# Binding the tail and flanking loops of an arsenate reductase

A tryptophan in a proline-rich C-terminal tail was the most distinctive residue of this site on arsenate reductase (thioredoxin) from Lactobacillales. A helical minibinder of 92 residues was modelled against that tail, nearby loops and the target's N-terminus.

Target sequence: MQKIYFLCTGNSCRSQMAEGYGHTLLPRDQFEIKSAGIETHGLNPKAVAVMAEDGVDISQQTSDLIDATYFQEADLIVTLCGDAKDKCPRIPLTATYLHWDLQDPAKAQGSEAEIMAAFRKTRDLVKAHVLELLNVTAEENCPSWKIPAPPF

Starting binder: QSFLETRRRQLRRFVSLAEDPDDPRFRWLIEQFKMALRVLRWYVARRRLRRARRVLRGKWREIRRLLREAGAEERYIRILDEMFGAIFRYLQ

The predicted pose of the binder on its target:
């Protein structure tokens, strides 16, 4: 069982969408999915709405602080904003780390239609990133391995 | 058991060998081991085990040479050899 931790600042929009798509798109017998934030800002109703438009129900997900035990046990840690990247605990040596730098749709300004478009754009980017996790073996060429200079 | 479970166990094993987990030389070794496991996975998924063995043996020798040229203490070379030993035992 591979443990994935999606992190953002408030665990309200981006990381909640990632958890929702993680539960929906990734094999449940192979992956355990959680999300958390540096702070808890509650699950954003607009995030719930745009996920429901794509057939994913996240309404029962919770906004949580980072759990130190799950963080240390995670196999893959993903930060979805720069603030989470800067403020999260030191990544465990056993984990793989990814950064998906996404704008916070909750900070979008404009008409209601423009704000909802920002949420849909974020949703679509998150979905694409989660789908890319399935394609670990889809690489056409062997991963490039340039050995860096050792720090001796 | 799955490749992912084997990866987790091997990483936990080698991380536990650190006297100082913040040692940049040890961290560098762990990053090379992670890359070796990623390459191994790519070849295993394509059932090219002989090619995996050949490529990874070449990388092992290259890393080993770089460590000796950089003046690495023998303990780091032993850790490298154990890491690649685990890979070669997986490949038989």
């Amino acid at each position: 069982m591979q443990k994935i931790y999606f992190l953002c600042t408030g665990n309200s929009c981006r990381s909640q969408m990632a958890e929702g798509y993680g539960h929906t798109l990734l094999p449940r017998d192979q992956f355990e999915i959680k999300s958390a934030g540096i702070e808890t800002h509650g699950l954003n109703p607009k995030a719930v709405a745009v996920m429901a438009e794509d057939g994913v129900d996240i309404s029962q997900q919770t906004s949580d602080l980072i759990d130190a035990t799950y963080f240390q046990e995670a196999d893959l840690i993903v930060t979805l904003c720069g603030d989470a990247k800067d403020k999260c605990p030191r990544i465990p040596l056993t984990a793989t780390y990814l950064h998906w730098d996404l704008q916070d749709p909750a900070k979008a300004q404009g008409s209601e239609a423009e704000i909802m478009a920002a949420f849909r754009k974020t949703r679509d980017l998150v979905k694409a990133h989660v789908l890319e996790l399935l394609n670990v073996t889809a690489e056409e060429n062997c991963p490039s391995w340039k050995i860096p200079a050792p720090p001796f | 058991q799955s490749f992912l479970e084997t990866r987790r166990r091997q990483l936990r094993r080698f991380v536990s060998l650190a006297e100082d987990p913040d040692d940049p030389r040890f961290r560098w070794l762990i990053e090379q081991f992670k890359m070796a496991l990623r390459v191994l996975r790519w070849y295993v998924a394509r059932r090219r085990l002989r090619r995996a063995r050949r490529v990874l043996r070449g990388k092992w020798r290259e890393i080993r040479r770089l460590l000796r040229e950089a003046g690495a203490e023998e303990r780091y070379i032993r850790i490298l050899d154990e890491m690649f030993g685990a890979i070669f035992r997986y490949l038989q």

Nothing was tested at the bench; all structures and effects on binding were computed predictions. A script chose the swaps, and each trial was compared with the parent sequence, the best design up to that point. Residues belong to the binder unless assigned to the target.

## The central helix and the N-terminal edge

The first trial put glycine in place of Gln32 and glutamine in place of Trp42, both in helix 2, and the predicted effect was strongly negative. Gln32 had hydrogen-bonded to the tail tryptophan, target Trp145, while Trp42 had lain across target residues Glu140 to Pro143 and bonded to the backbone there. The variant could not be placed reliably on the target. A loosened helix, the loss of a broad ring, or both may have been responsible.

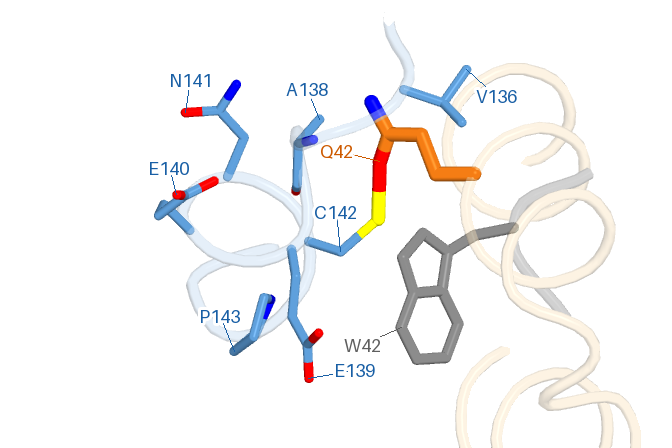
Glutamine (orange) in place of Trp42 (gray), with target residues in blue, including Glu139 to Pro143. In every panel, a dashed line is a polar contact in that particular model; only those that persist from model to model count as bonds in the text.

In helix 1, arginine in place of Glu5 and glutamate in place of Arg8 left predicted binding about the same. Position 5 made no lasting contact either way. Arg8 had formed a salt bridge with target Asp75 and bonded to the backbone of target Met1. Glutamate brought a like charge near that aspartate, perhaps offset by its new hydrogen bond to target Gln2.

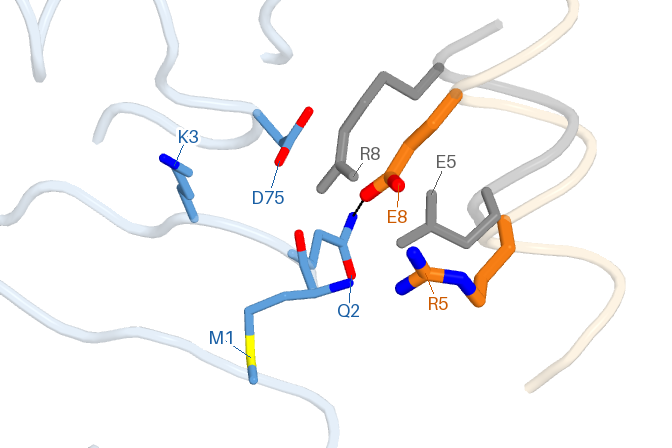
Glutamate in place of Arg8 and arginine in place of Glu5, with target Met1, Gln2, Lys3 and Asp75.

Proline in place of Leu4, with leucine in place of Ile30, scored above the parent sequence. Near the start of helix 1, where proline is usually tolerated, the ring kept the contact with target Gln2 and added target Met1. In helix 2, Leu30 settled against target Leu93, which isoleucine had only grazed. Either gain may have outweighed contacts lost at Val15 and Phe26, and both swaps were carried forward.

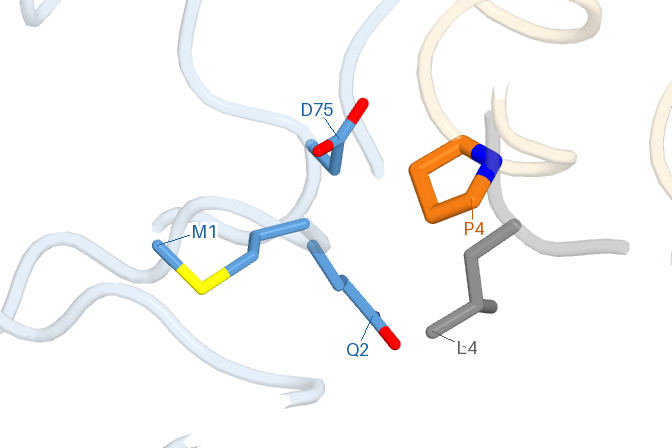
Proline in place of Leu4, with target Met1, Gln2 and Asp75.

## The proline-rich tail and the face of helix 1

Asparagine in place of Arg12 and phenylalanine in place of Ala70 were predicted to impair binding. Position 12, in helix 1, was marginal to the interface before and after. In helix 3, alanine had rested against target Phe152, whereas the larger ring met target Pro150 instead. The bulk may have disturbed the tail, since Gln32 also lost touch with target Pro148.

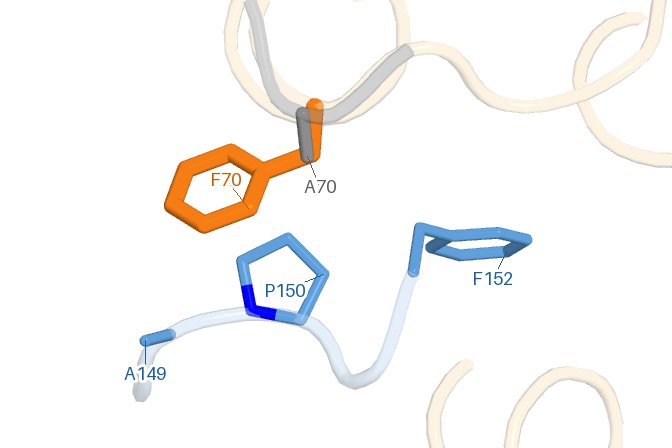
Phenylalanine in place of Ala70, with target Ala149, Pro150 and Phe152.

With threonine in place of Trp28 and tyrosine in place of Gln32, both in helix 2, the design scored below the parent sequence. Trp28 had spanned target Ile147 to Pro151, its flat ring well suited to prolines; threonine reached only the last of these residues. Tyrosine bonded to the backbone of target Pro148 but gave up the hydrogen bond to target Trp145. The new contacts apparently did not repay the losses.

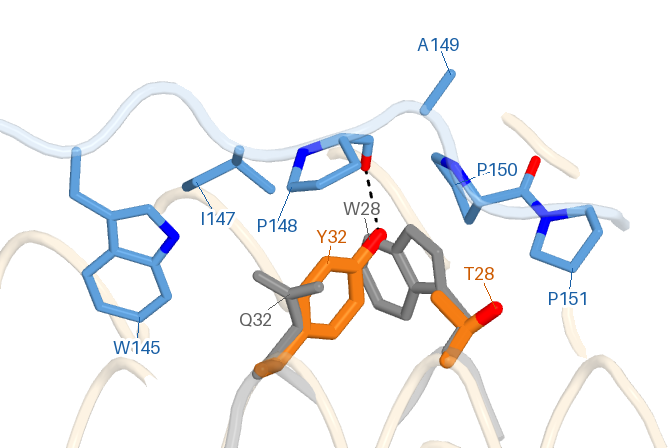
Threonine in place of Trp28 and tyrosine in place of Gln32, with target Trp145 and Ile147 to Pro151.

Tryptophan in place of Arg8, tried alone, had a negative predicted effect. The ring lay against target Gln72 and Glu73, abandoning arginine's links to target Met1, Lys3 and Asp75. As glutamate had been tolerated here, a polar link to the target's N-terminus seemed to matter more than positive charge itself.

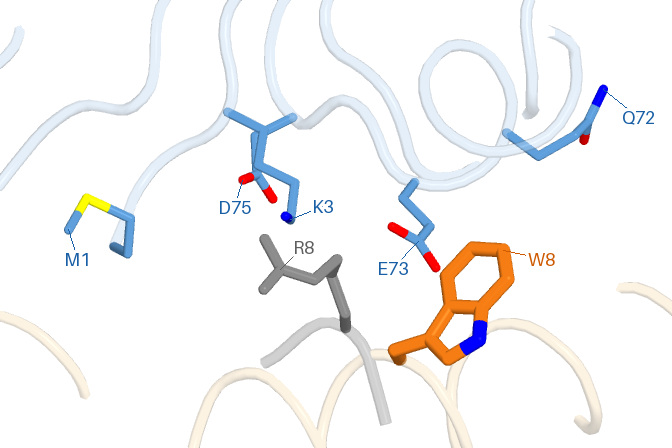
Tryptophan in place of Arg8, with target Met1, Lys3, Gln72, Glu73 and Asp75.

Lysine in place of Arg25 and glycine in place of Ala36, both in helix 2, scored about level with the parent sequence and were not kept. Lysine's long chain preserved the contacts with target Pro151 and Phe152. Glycine largely withdrew from target Trp145, but Phe84 moved into contact with that ring, possibly compensating.

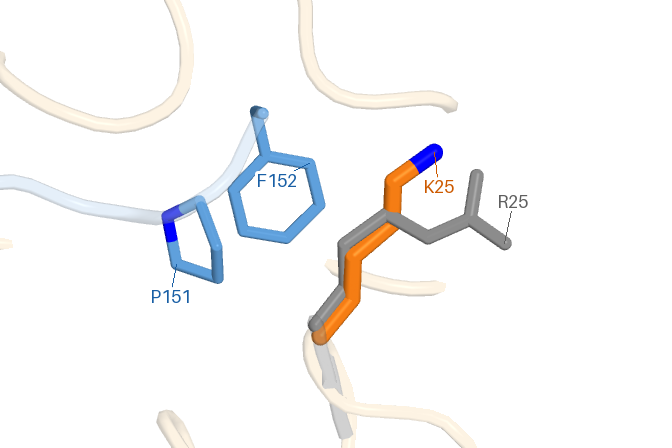
Lysine in place of Arg25, with target Pro151 and Phe152.

Aspartate in place of Pro4 was predicted to improve binding. Proline had simply leaned on target Met1 and Gln2, while aspartate hydrogen-bonded to the backbone of both. A carboxylate plausibly suited the exposed amino and amide groups at the start of a chain, and this single swap entered the parent sequence.

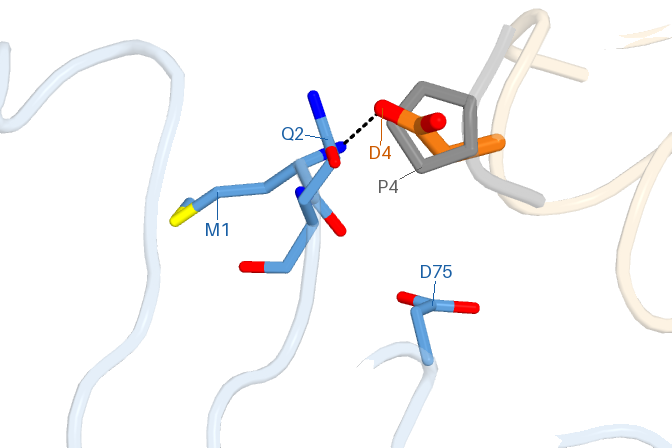
Aspartate in place of Pro4, with target Met1, Gln2 and Asp75.

## Helix 2 between the tail and the target's Leu93 loop

For leucine in place of Arg25 together with proline in place of Val39, the predicted effect was negative. Leucine only brushed the tail where arginine had lain against target Pro151 and Phe152. Proline kept valine's contact with target Cys142 and added target Pro143, but Met35 and Arg38 lost theirs with the latter. A mid-helix proline may also have strained the backbone.

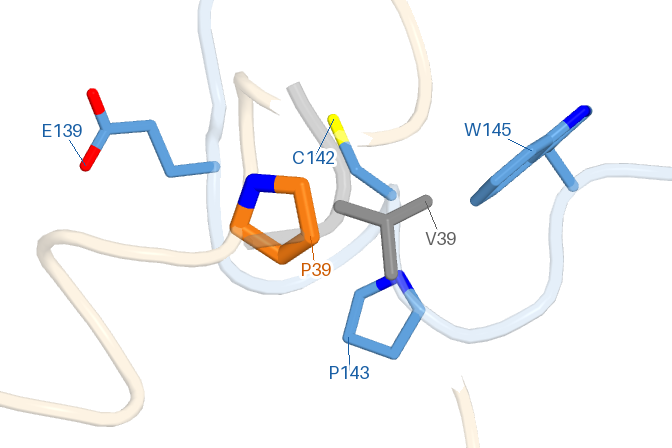
Proline in place of Val39, with target Glu139, Cys142, Pro143 and Trp145.

Leucine in place of Lys34 scored far below the parent sequence. The lysine had hydrogen-bonded to the backbone of target Leu93 and Ala95 while resting on target Thr94. Leucine, with no side-chain donor, scarcely reached this loop, suggesting that its carbonyls needed a long polar partner.

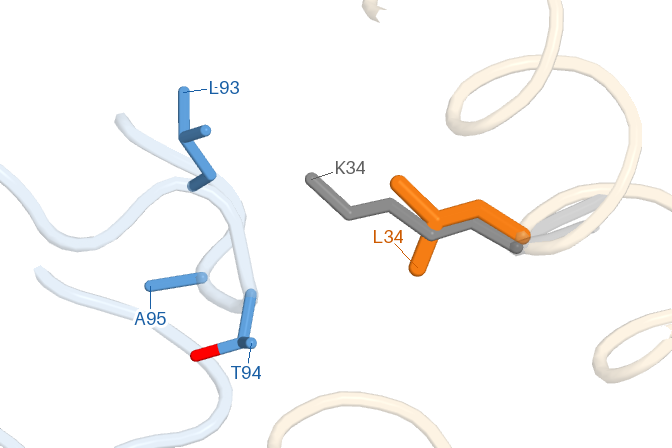
Leucine in place of Lys34, with target Leu93, Thr94 and Ala95.

The next trial, alanine in place of Gln10 and glutamate in place of Met35, was essentially neutral in prediction and was not adopted. Position 10, in helix 1, had no stable target contact. Glutamate stayed against target Trp145 but lost methionine's contact with target Pro143, while Arg38 gained a possibly offsetting bond to the backbone of target Ser144.

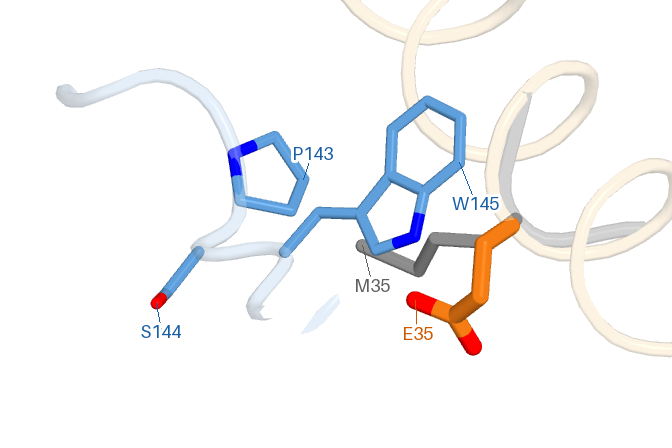
Glutamate in place of Met35, with target Pro143, Ser144 and Trp145.

Alanine in place of Arg8 and glutamine in place of Arg27 were predicted to impair binding severely. Glutamine removed a like charge beside target Arg90 and touched target Leu93, which looked harmless. Alanine, however, kept none of Arg8's contacts, and Asp4 lost its bond to target Met1. A weakened hold on the N-terminus was a plausible cause, although the swaps were not separated.

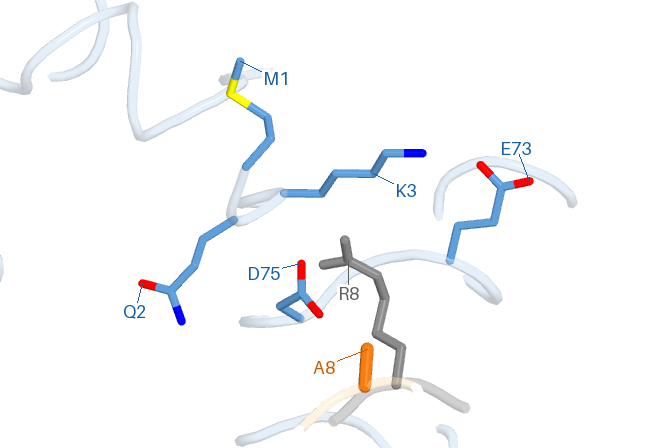
Alanine in place of Arg8, with target Met1, Gln2, Lys3 and Asp75.

When leucine in place of Arg25 was paired with aspartate in place of Arg27, the predicted effect was strongly negative. Leucine again made only glancing contact with the tail. Aspartate might have been expected to attract target Arg90, but it found no steady partner. The contacts did not fully explain the size of the drop.

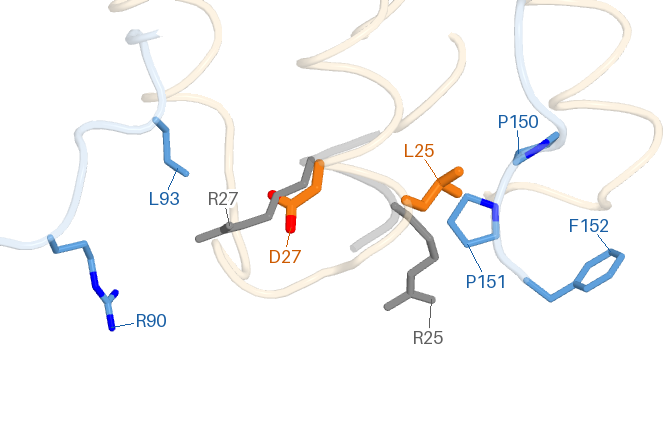
Leucine in place of Arg25 and aspartate in place of Arg27, with target Arg90, Leu93 and Pro150 to Phe152.

## The tail backbone and the rim

Arginine in place of Ala45 and arginine in place of Leu66 had a positive predicted effect. In helix 2, Arg45 reached target Gln30, where alanine had made no steady contact. In helix 3, Arg66 retained leucine's contact with target Ile147 and added hydrogen bonds to the backbone of that residue and target Pro148. Greater reach may have helped at either position, and both swaps joined the parent sequence.

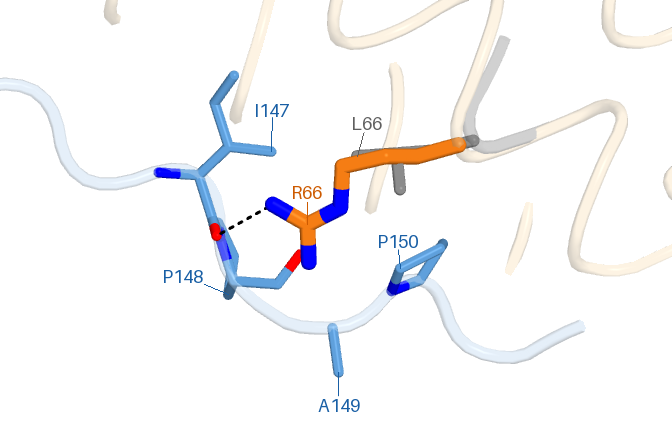
Arginine in place of Leu66, with target Ile147 to Pro150.

A helix 2 variant with histidine in place of Lys34 and tyrosine in place of Val39 scored far below the new parent sequence. Histidine kept the backbone bond to target Leu93 but lost that to target Ala95. Tyrosine added bonds to the backbone of target Pro143 and Trp145, while Met35 lost contact with that proline. An incomplete hold on the loop would fit the earlier leucine result, though tyrosine's bulk could also have contributed.

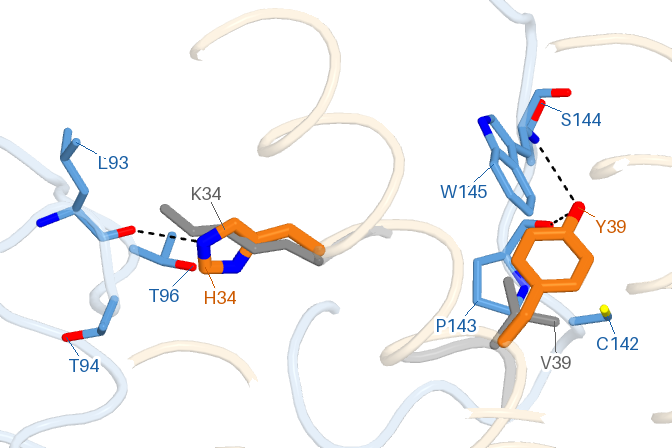
Tyrosine in place of Val39 and histidine in place of Lys34, with target Leu93, Thr94 and Cys142 to Trp145.

In helix 4, valine in place of Tyr76 and isoleucine in place of Phe84 were predicted to impair binding. Tyr76 had supported target Phe152, and Phe84 had lightly touched target Trp145. Neither smaller side chain held a contact, and both are beta-branched, which may also have cost helix stability.

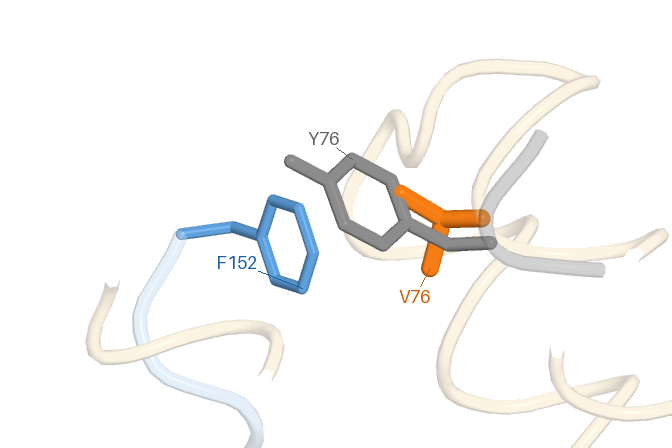
Valine in place of Tyr76, with target Phe152.

Threonine in place of Arg41, in helix 2, had a large negative predicted effect. Arginine had reached target Gln2; threonine did not, and Asp4 also stopped nestling against that residue. The long side chain may have steadied the N-terminal edge, although these modest changes only partly explained the result.

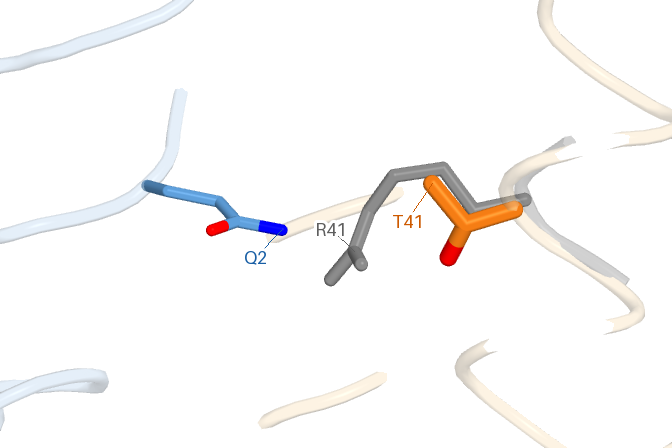
Threonine in place of Arg41, with target Gln2.

## The whole interface

The best design carried aspartate in place of Leu4, leucine in place of Ile30, and arginine in place of both Ala45 and Leu66. It scored far above the start, with a confidently predicted interface.

Final binder: QSFDETRRRQLRRFVSLAEDPDDPRFRWLLEQFKMALRVLRWYVRRRRLRRARRVLRGKWREIRRRLREAGAEERYIRILDEMFGAIFRYLQ

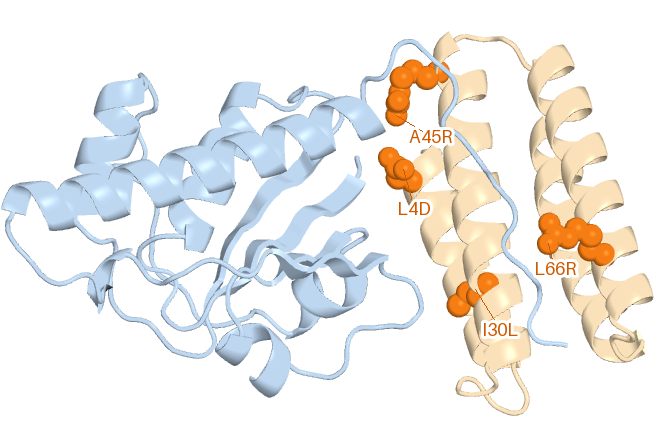
The final complex, with the target pale blue, the binder pale orange and side chains that differ from the start as orange spheres.

The predictions favored polar side chains that reached the target's exposed backbone. Single swaps supported Lys34 at the target's Leu93 loop, and Asp4 and a long polar residue at position 8 at its N-terminus, with Arg41 alongside. Arg45 and Arg66 were favored as a pair, and Leu30 only together with another swap. Along the tail, paired trials pointed to keeping aromatic rings at Trp28, Trp42 and Tyr76, a hydrogen-bonding Gln32, and a long basic residue at position 25.

The predictions disfavored shortening Lys34 or Arg41 and placing tryptophan at position 8. With less certain attribution, they also argued against replacing Arg27, putting proline or tyrosine at position 39, enlarging Ala70, and trimming the aromatic residues that cradled the tail.